Side-chain swaps in a nanobody against a MerR family regulator

The target is a MerR family DNA-binding transcriptional regulator from the FCB group.

Target sequence: MPEFKINRVYYSISEVSKLTGVEPYVLRYWETEFEQLKPSKNKAGNRIYTNRDIKIIMMIKRLLRDEGYTIEGAKKVLRNYNPDEDPTDITIEDGKVKLSKISDPELRQDLIEIKKILELILSKL

Starting nanobody, numbered sequentially along the chain: QVQLQESGGGLVQPGGSLRLSCAASGSISSNNVMGWYRQTPGNQRELVATIIPGLPPNYADSLKGRFTISRENAENTVYLQMNSLKPEDTAIYYCKYTGEVTADSSVDYWGQGTQVTVSS

Here is the predicted structure of the unmutated complex.
Amino acid sequence: MPEFKINRVYYSISEVSKLTGVEPYVLRYWETEFEQLKPSKNKAGNRIYTNRDIKIIMMIKRLLRDEGYTIEGAKKVLRNYNPDEDPTDITIEDGKVKLSKISDPELRQDLIEIKKILELILSKL
Amino acid sequence: QVQLQESGGGLVQPGGSLRLSCAASGSISSNNVMGWYRQTPGNQRELVATIIPGLPPNYADSLKGRFTISRENAENTVYLQMNSLKPEDTAIYYCKYTGEVTADSSVDYWGQGTQVTVSS
């Protein structure tokens, strides 16, 4: 049997919760706070999430839980975030979403160093 | 069937402080959002602050730095510390509770409101 790549196009709120580790009521709350997170609803009124929505959810989770942003601060970051231009890959391992910003660690480290240099230059202006 | 008990309102001079509390009881969902809203005569209720266990609080932009919301999860009680009060803060302050019913739905409950008056 040839290898098939199965792409999941749509996710329920319960599937997203399992994959992201974010509880459904938190996902619904974030929907009210973050304008970029607007999942569609099916005919029964249940939310339908896309891979784009999962990238946004994982960004919110990172900002609030890992990087210590306030909700107001995270809103400002998300206004400039385009998930379609984000080089981060979303993979599913052990039934959970794993984020890989860049598959080449040396390139990722180089980009981080360039960012540091640019921020230092801006602080001296 | 959630009951909200608000307290801590009153009359205070400009620059003063008050601490509001709201205790939720009854059929409490473990997955809930609590917060404070306020209303002046002739206007809609406006957000003051909301809080979810384990997440940073959310505040209305105009109140940044003067008000602090906190929560005691074991008691399902939220507090609003209001400092540097101004006459513009005069309003009825309402506690709101939003509890999960299903993964896709919730129910809202409102307190009776507590009056806060800031005048000399």

Every structure and binding effect described here is a computational prediction, not a measurement.

When the binder's Asn58 is swapped to Asp in CDR2, the modeled complex is greatly destabilized. Asn58 hydrogen bonds to the target's Glu33 and rests against its Ile71, whereas the mutant cannot be placed reliably on the target. Aspartate probably fails because it replaces a hydrogen bond donor with a negative charge beside a glutamate. The starting design remains the incumbent, the best design so far and the parent of the next mutant.

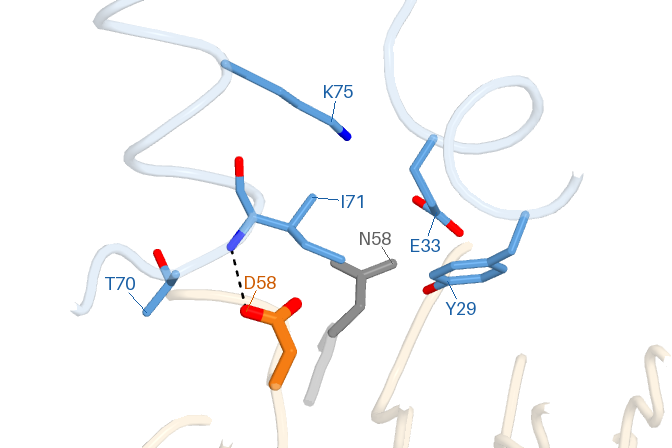
Asn58 to Asp, with the old side chain in gray, the new in orange, and target residues including Tyr29, Glu33 and Ile71 in blue. Each close-up shows one of several predicted models, with close polar atoms joined by dashes; the discussion ignores those that don't recur across predictions.

In predicted binding, the Asn31 to Leu mutant is severely impaired. Asn31, in CDR1, lies against the target's Tyr25, and with leucine no dependable binding arrangement emerges. Leucine might seem a good partner for an aromatic ring, so the result suggests that the polarity or flat shape of the amide matters here. Asn31 stays.

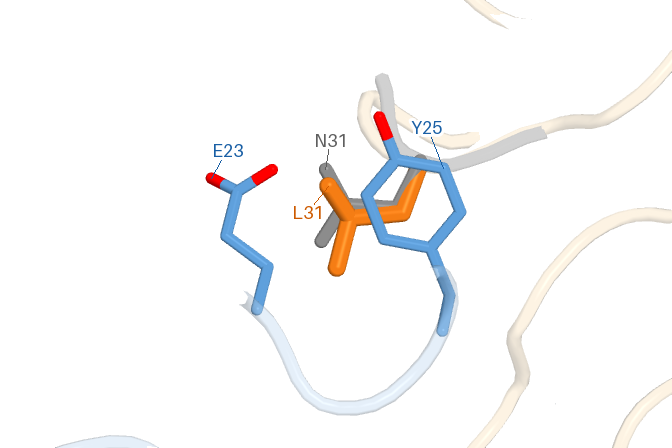
Asn31 to Leu, overlaid on the incumbent's pose beside target Glu23 and Tyr25.

Asn32 to Ser, also in CDR1, is computed to be a long step backward from the incumbent. Asn32 only grazes the target's Tyr25, yet the mutant has no well-defined position on the target. So faint a contact does not explain the loss, though the asparagine may help shape the loop. The swap is dropped.

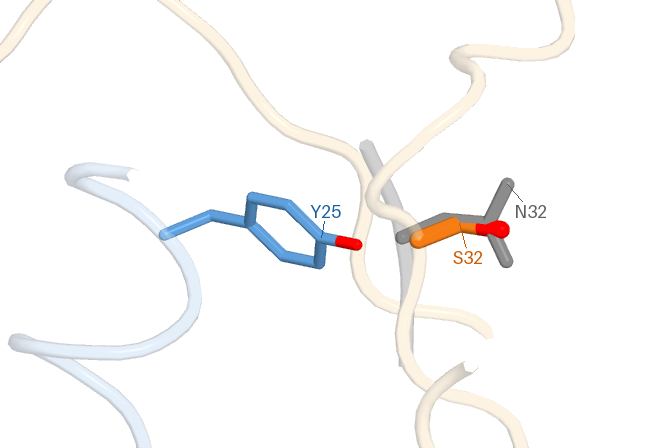
Asn32 to Ser, overlaid on the incumbent's pose beside target Tyr25.

The next swap modeled is Ser106 to Lys in CDR3, and it appears to impair binding. Serine brushes the target's Arg28, while the lysine mutant's placement is uncertain. A plausible cause is repulsion, since the swap brings a long, positively charged side chain close to an arginine. The incumbent stands.

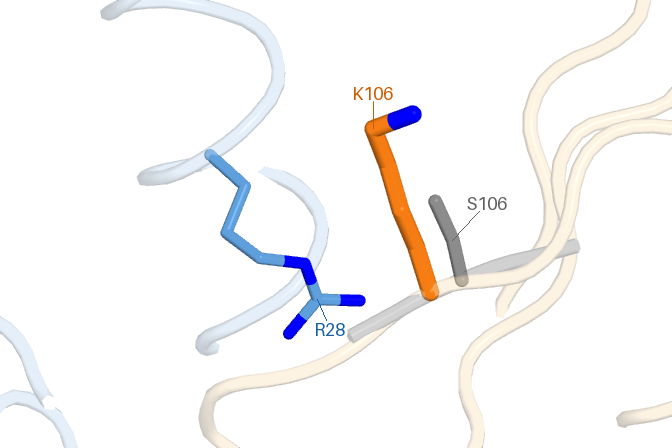
Ser106 to Lys, shown with target Arg28.

With Ser105 to Ile, interaction with the target is expected to be disfavored. This CDR3 serine hydrogen bonds through its backbone to the target's Arg28, and the mutant gives no trustworthy complex to compare. Isoleucine has the same backbone atoms, but its bulky, beta-branched side chain may keep the loop from presenting them in the same way. Ser105 is retained.

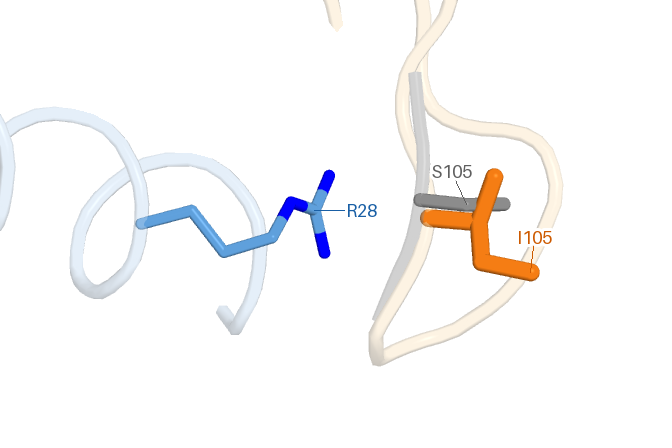
Ser105 to Ile, shown with target Arg28.

When Pro57 to Val is modeled in CDR2, the complex is stabilized. Proline makes only glancing contact with the target's Ile71, and valine has no consistent target partner, so direct contacts do not account for the gain. Removing the proline ring may let the loop settle more comfortably. This mutant becomes the incumbent.

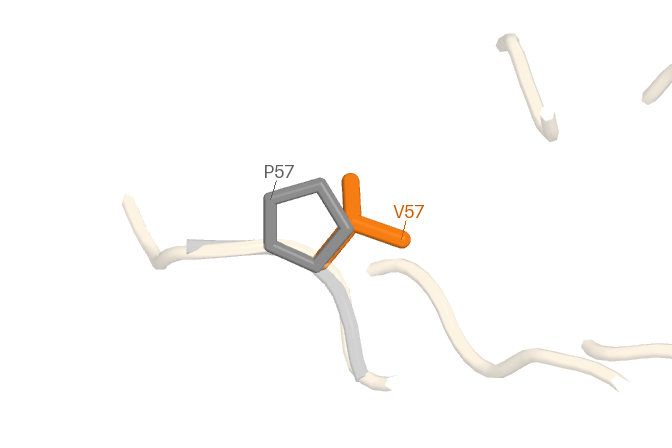
Pro57 to Val, with no target residue near enough to be drawn.

Predicted binding is improved in the Leu55 to Trp mutant. Leucine at this CDR2 position touches the target's Val26. Tryptophan keeps that contact and reaches the target's Val22, Trp30, Lys61, Leu64 and Arg65, while the backbone of the binder's Gly54 gains a hydrogen bond to that arginine. The broad indole ring probably suits this patch because it can cover both the hydrophobic residues and the nonpolar stems of lysine and arginine. Trp55 joins Val57 in the incumbent.

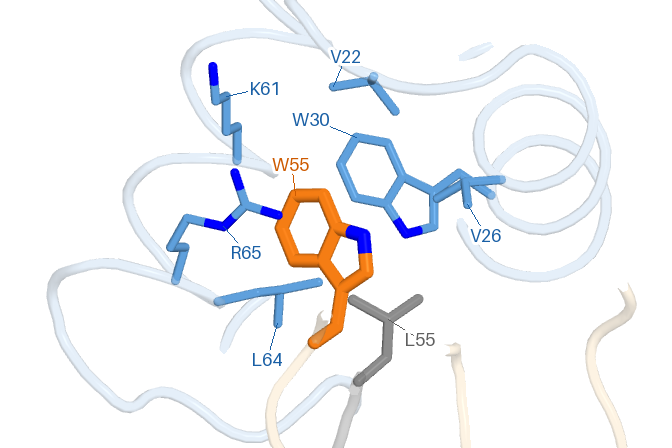
Leu55 to Trp among target Val22, Val26, Trp30, Lys61, Leu64 and Arg65.

In terms of computed binding, Val33 to Leu falls far behind the incumbent. Val33, in CDR1, nestles against the target's Tyr25 and Tyr29, but the mutant finds no convincing fit. Both side chains are hydrophobic, which points to shape as the likely problem: the longer leucine may crowd rings that valine meets neatly. Val33 stays.

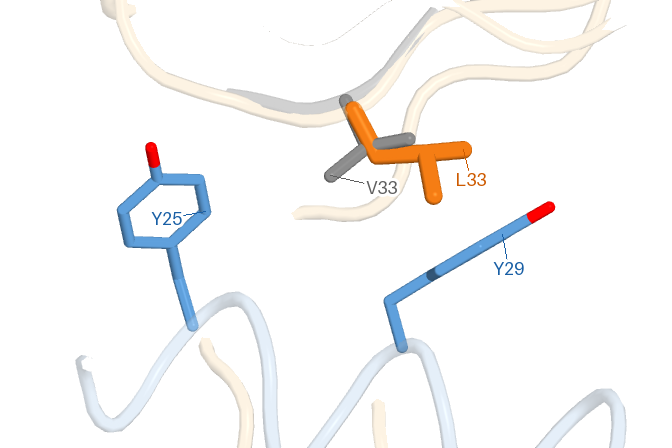
Val33 to Leu, overlaid on the incumbent's pose beside target Tyr25 and Tyr29.

Modeled next is Thr98 to Tyr in CDR3, which appears to weaken binding sharply. Old and new side chains both lean on the target's Tyr29, and the binder's Asn58 gains a hydrogen bond to it. The losses lie in the binder's framework, where Tyr37 gives up its hydrogen bond to target Tyr29 and its contact with target Glu33, and Leu47 parts from target Ile71. The large ring seems to keep its local contact by displacing neighboring parts of the interface. The swap is discarded.

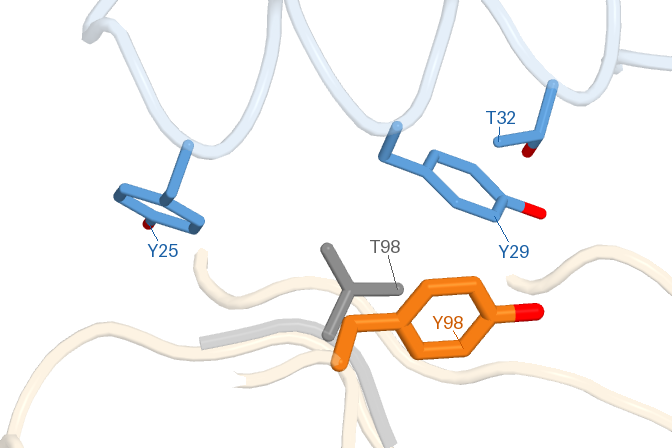
Thr98 to Tyr, shown with target Tyr25, Tyr29 and Thr32.

With Ile52 to Phe in CDR2, the interaction is predicted to be strongly disfavored. In the incumbent, Ile52 sits against the target's Val26 and Tyr29, whereas the mutant's position is unresolved. As at binder position 33, the space beside the target's tyrosine may be too tight for a larger hydrophobic group, particularly a rigid ring. Ile52 is kept.

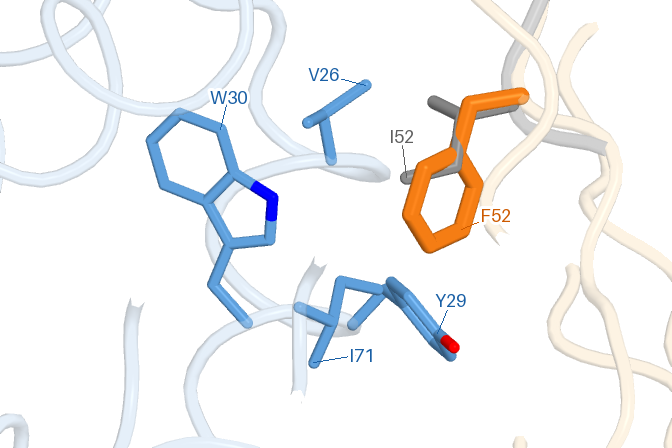
Ile52 to Phe, overlaid on the incumbent's pose near target Val26, Tyr29, Trp30 and Ile71.

When Trp55 to Met is modeled, the complex is destabilized. Methionine still meets the target's Trp30 and Arg65 but no longer reaches its Val22, Val26, Lys61 or Leu64. Elsewhere, the binder's Thr50 loses its packing against target Tyr29, and the binder's Asp61 loses its backbone hydrogen bond and packing with target Glu72. A salt bridge gained between binder Asp104 and target Arg47 does not make up the difference. Like leucine, methionine probably offers too little surface to cover this patch, and the incumbent keeps Trp55.

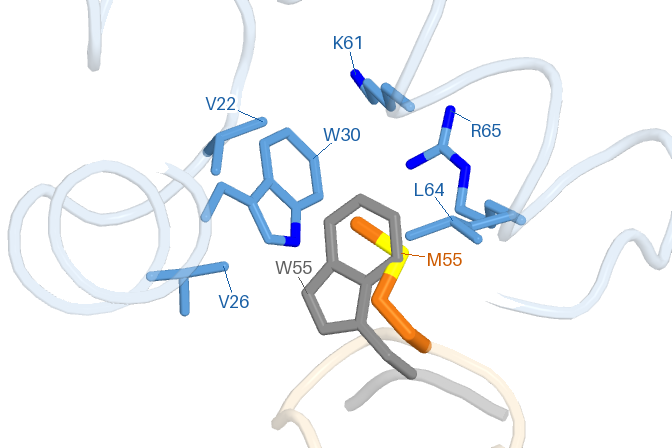
Trp55 to Met among target Val22, Val26, Trp30, Lys61, Leu64 and Arg65.

The Thr102 to Leu mutant is heavily impaired in predicted binding. In the incumbent, this CDR3 threonine has only marginal contact with the target's Arg28, and the mutant yields no reliable complex. The contacts leave the size of the loss unexplained, although the loop may need a small or polar residue here. The swap is not carried forward.

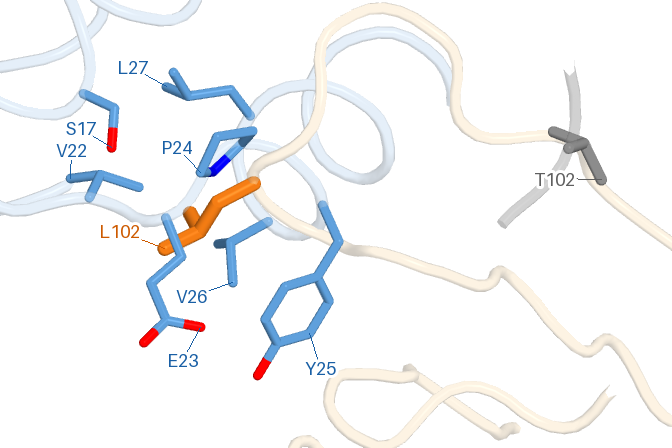
Thr102 to Leu, overlaid on the incumbent's pose near target residues including Glu23, Pro24 and Tyr25.

Gly54 to Tyr is, by prediction, a major step back from the incumbent. The backbone of this CDR2 glycine hydrogen bonds to the target's Arg65, and with tyrosine the binder has no clear seat on the target. Glycine permits backbone angles that other residues resist, and the loop may need them to position both this bond and the adjacent Trp55. Gly54 remains.

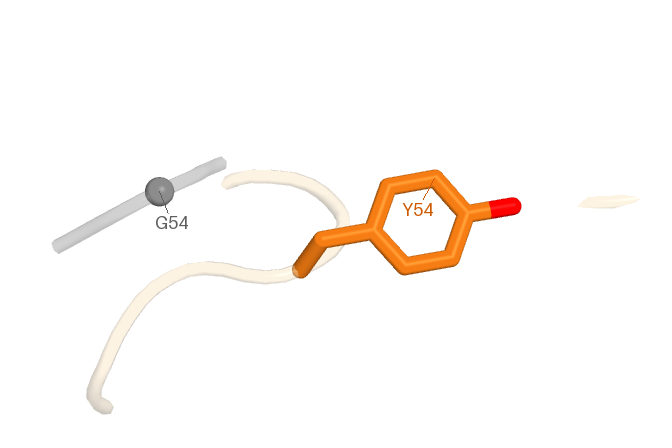
Gly54 to Tyr, overlaid on the incumbent's pose, with no target residue near enough to be drawn.

The swap modeled in this case is Asn31 to Val, and it appears to impair binding severely. Asn31 still rests on the target's Tyr25 in the incumbent, while the mutant cannot be positioned with any assurance. Valine and leucine differ in size and branching yet fare alike, which strengthens the inference that the polar amide is what counts. The incumbent is unchanged.

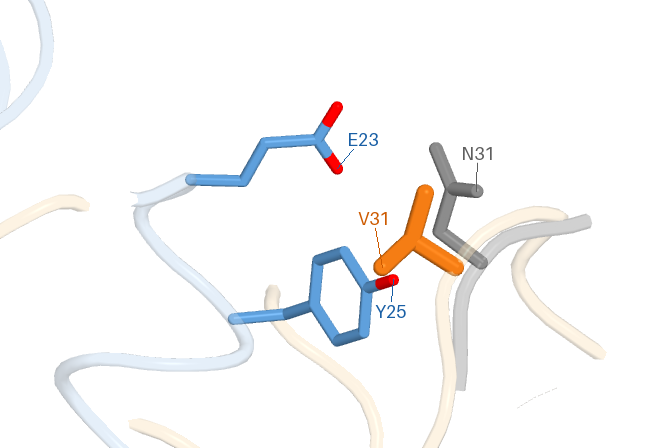
Asn31 to Val, overlaid on the incumbent's pose beside target Glu23 and Tyr25.

With Ser106 to Asp, interaction with the target is expected to be favored. In the incumbent, the serine merely skims the target's Lys41 and Arg47, whereas aspartate lies against the target's Arg28 and forms a salt bridge with it. Charge complementarity would explain both this gain and the earlier loss with lysine.

The rest of the interface also adjusts, so the salt bridge may not act alone. The binder's Ile52 gains contact with target Tyr25, its Pro56 meets target Leu64, and its Asn58 adds a hydrogen bond to target Tyr29. Meanwhile, the binder's Tyr37 loses its hydrogen bonds to target Tyr29 and Glu33, along with its packing against the latter. Asp106 is carried forward.

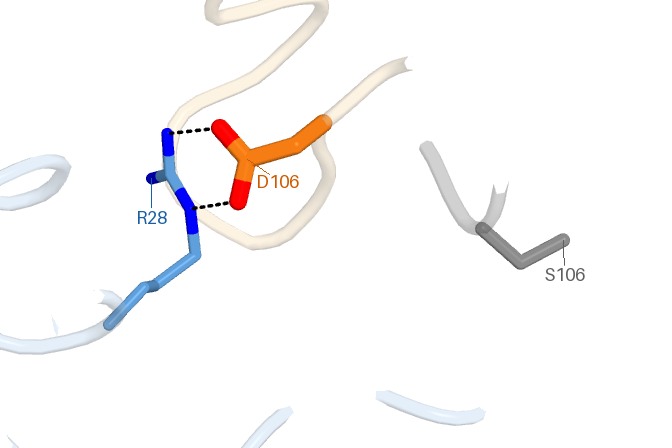
Ser106 to Asp beside target Arg28, with the earlier binder overlaid on the mutant's pose.

The best design overall combines Pro57 to Val, Leu55 to Trp and Ser106 to Asp. Its predicted binding is far better than that of the starting nanobody, and its interface is modeled with confidence.

Final sequence: QVQLQESGGGLVQPGGSLRLSCAASGSISSNNVMGWYRQTPGNQRELVATIIPGWPVNYADSLKGRFTISRENAENTVYLQMNSLKPEDTAIYYCKYTGEVTADSDVDYWGQGTQVTVSS

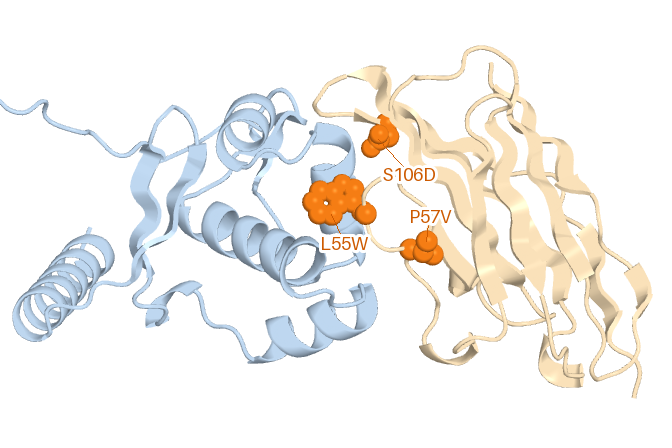
The whole final complex, with the target in pale blue, the binder in pale orange and the side chains that differ from the start as orange spheres.

For this target, the predictions favor a large aromatic side chain at binder position 55, where tryptophan covers the patch around the target's Val26, Trp30 and Leu64 more fully than leucine or methionine. They also favor an acidic CDR3, with Glu100 and Asp106 pairing with the target's Arg28 and Asp104 with its Arg47. Backbone hydrogen bonds from the binder's Thr102 and Ala103 further engage target Arg28.

Around the target's Tyr25 and Tyr29, the preference is for modest size: the binder's Val33, Ile52 and Thr98 all outperform the larger replacements tried. Neutral polar residues complete this region, with binder Asn31 against target Tyr25, binder Thr50 hydrogen bonding to target Tyr29, and binder Asn58 bridging target Tyr29 and Glu33. In CDR2, the models prefer glycine to tyrosine at position 54 and valine to proline at 57, possibly for reasons of loop shape.

The predictions argue against a negative charge at binder position 58, a positive one at 106, aliphatic residues at 31 and added bulk at 33, 52 or 98. They also favor leaving the binder's Asn32, Thr102 and Ser105 in place, since a side chain that scarcely meets the target is not necessarily free to change.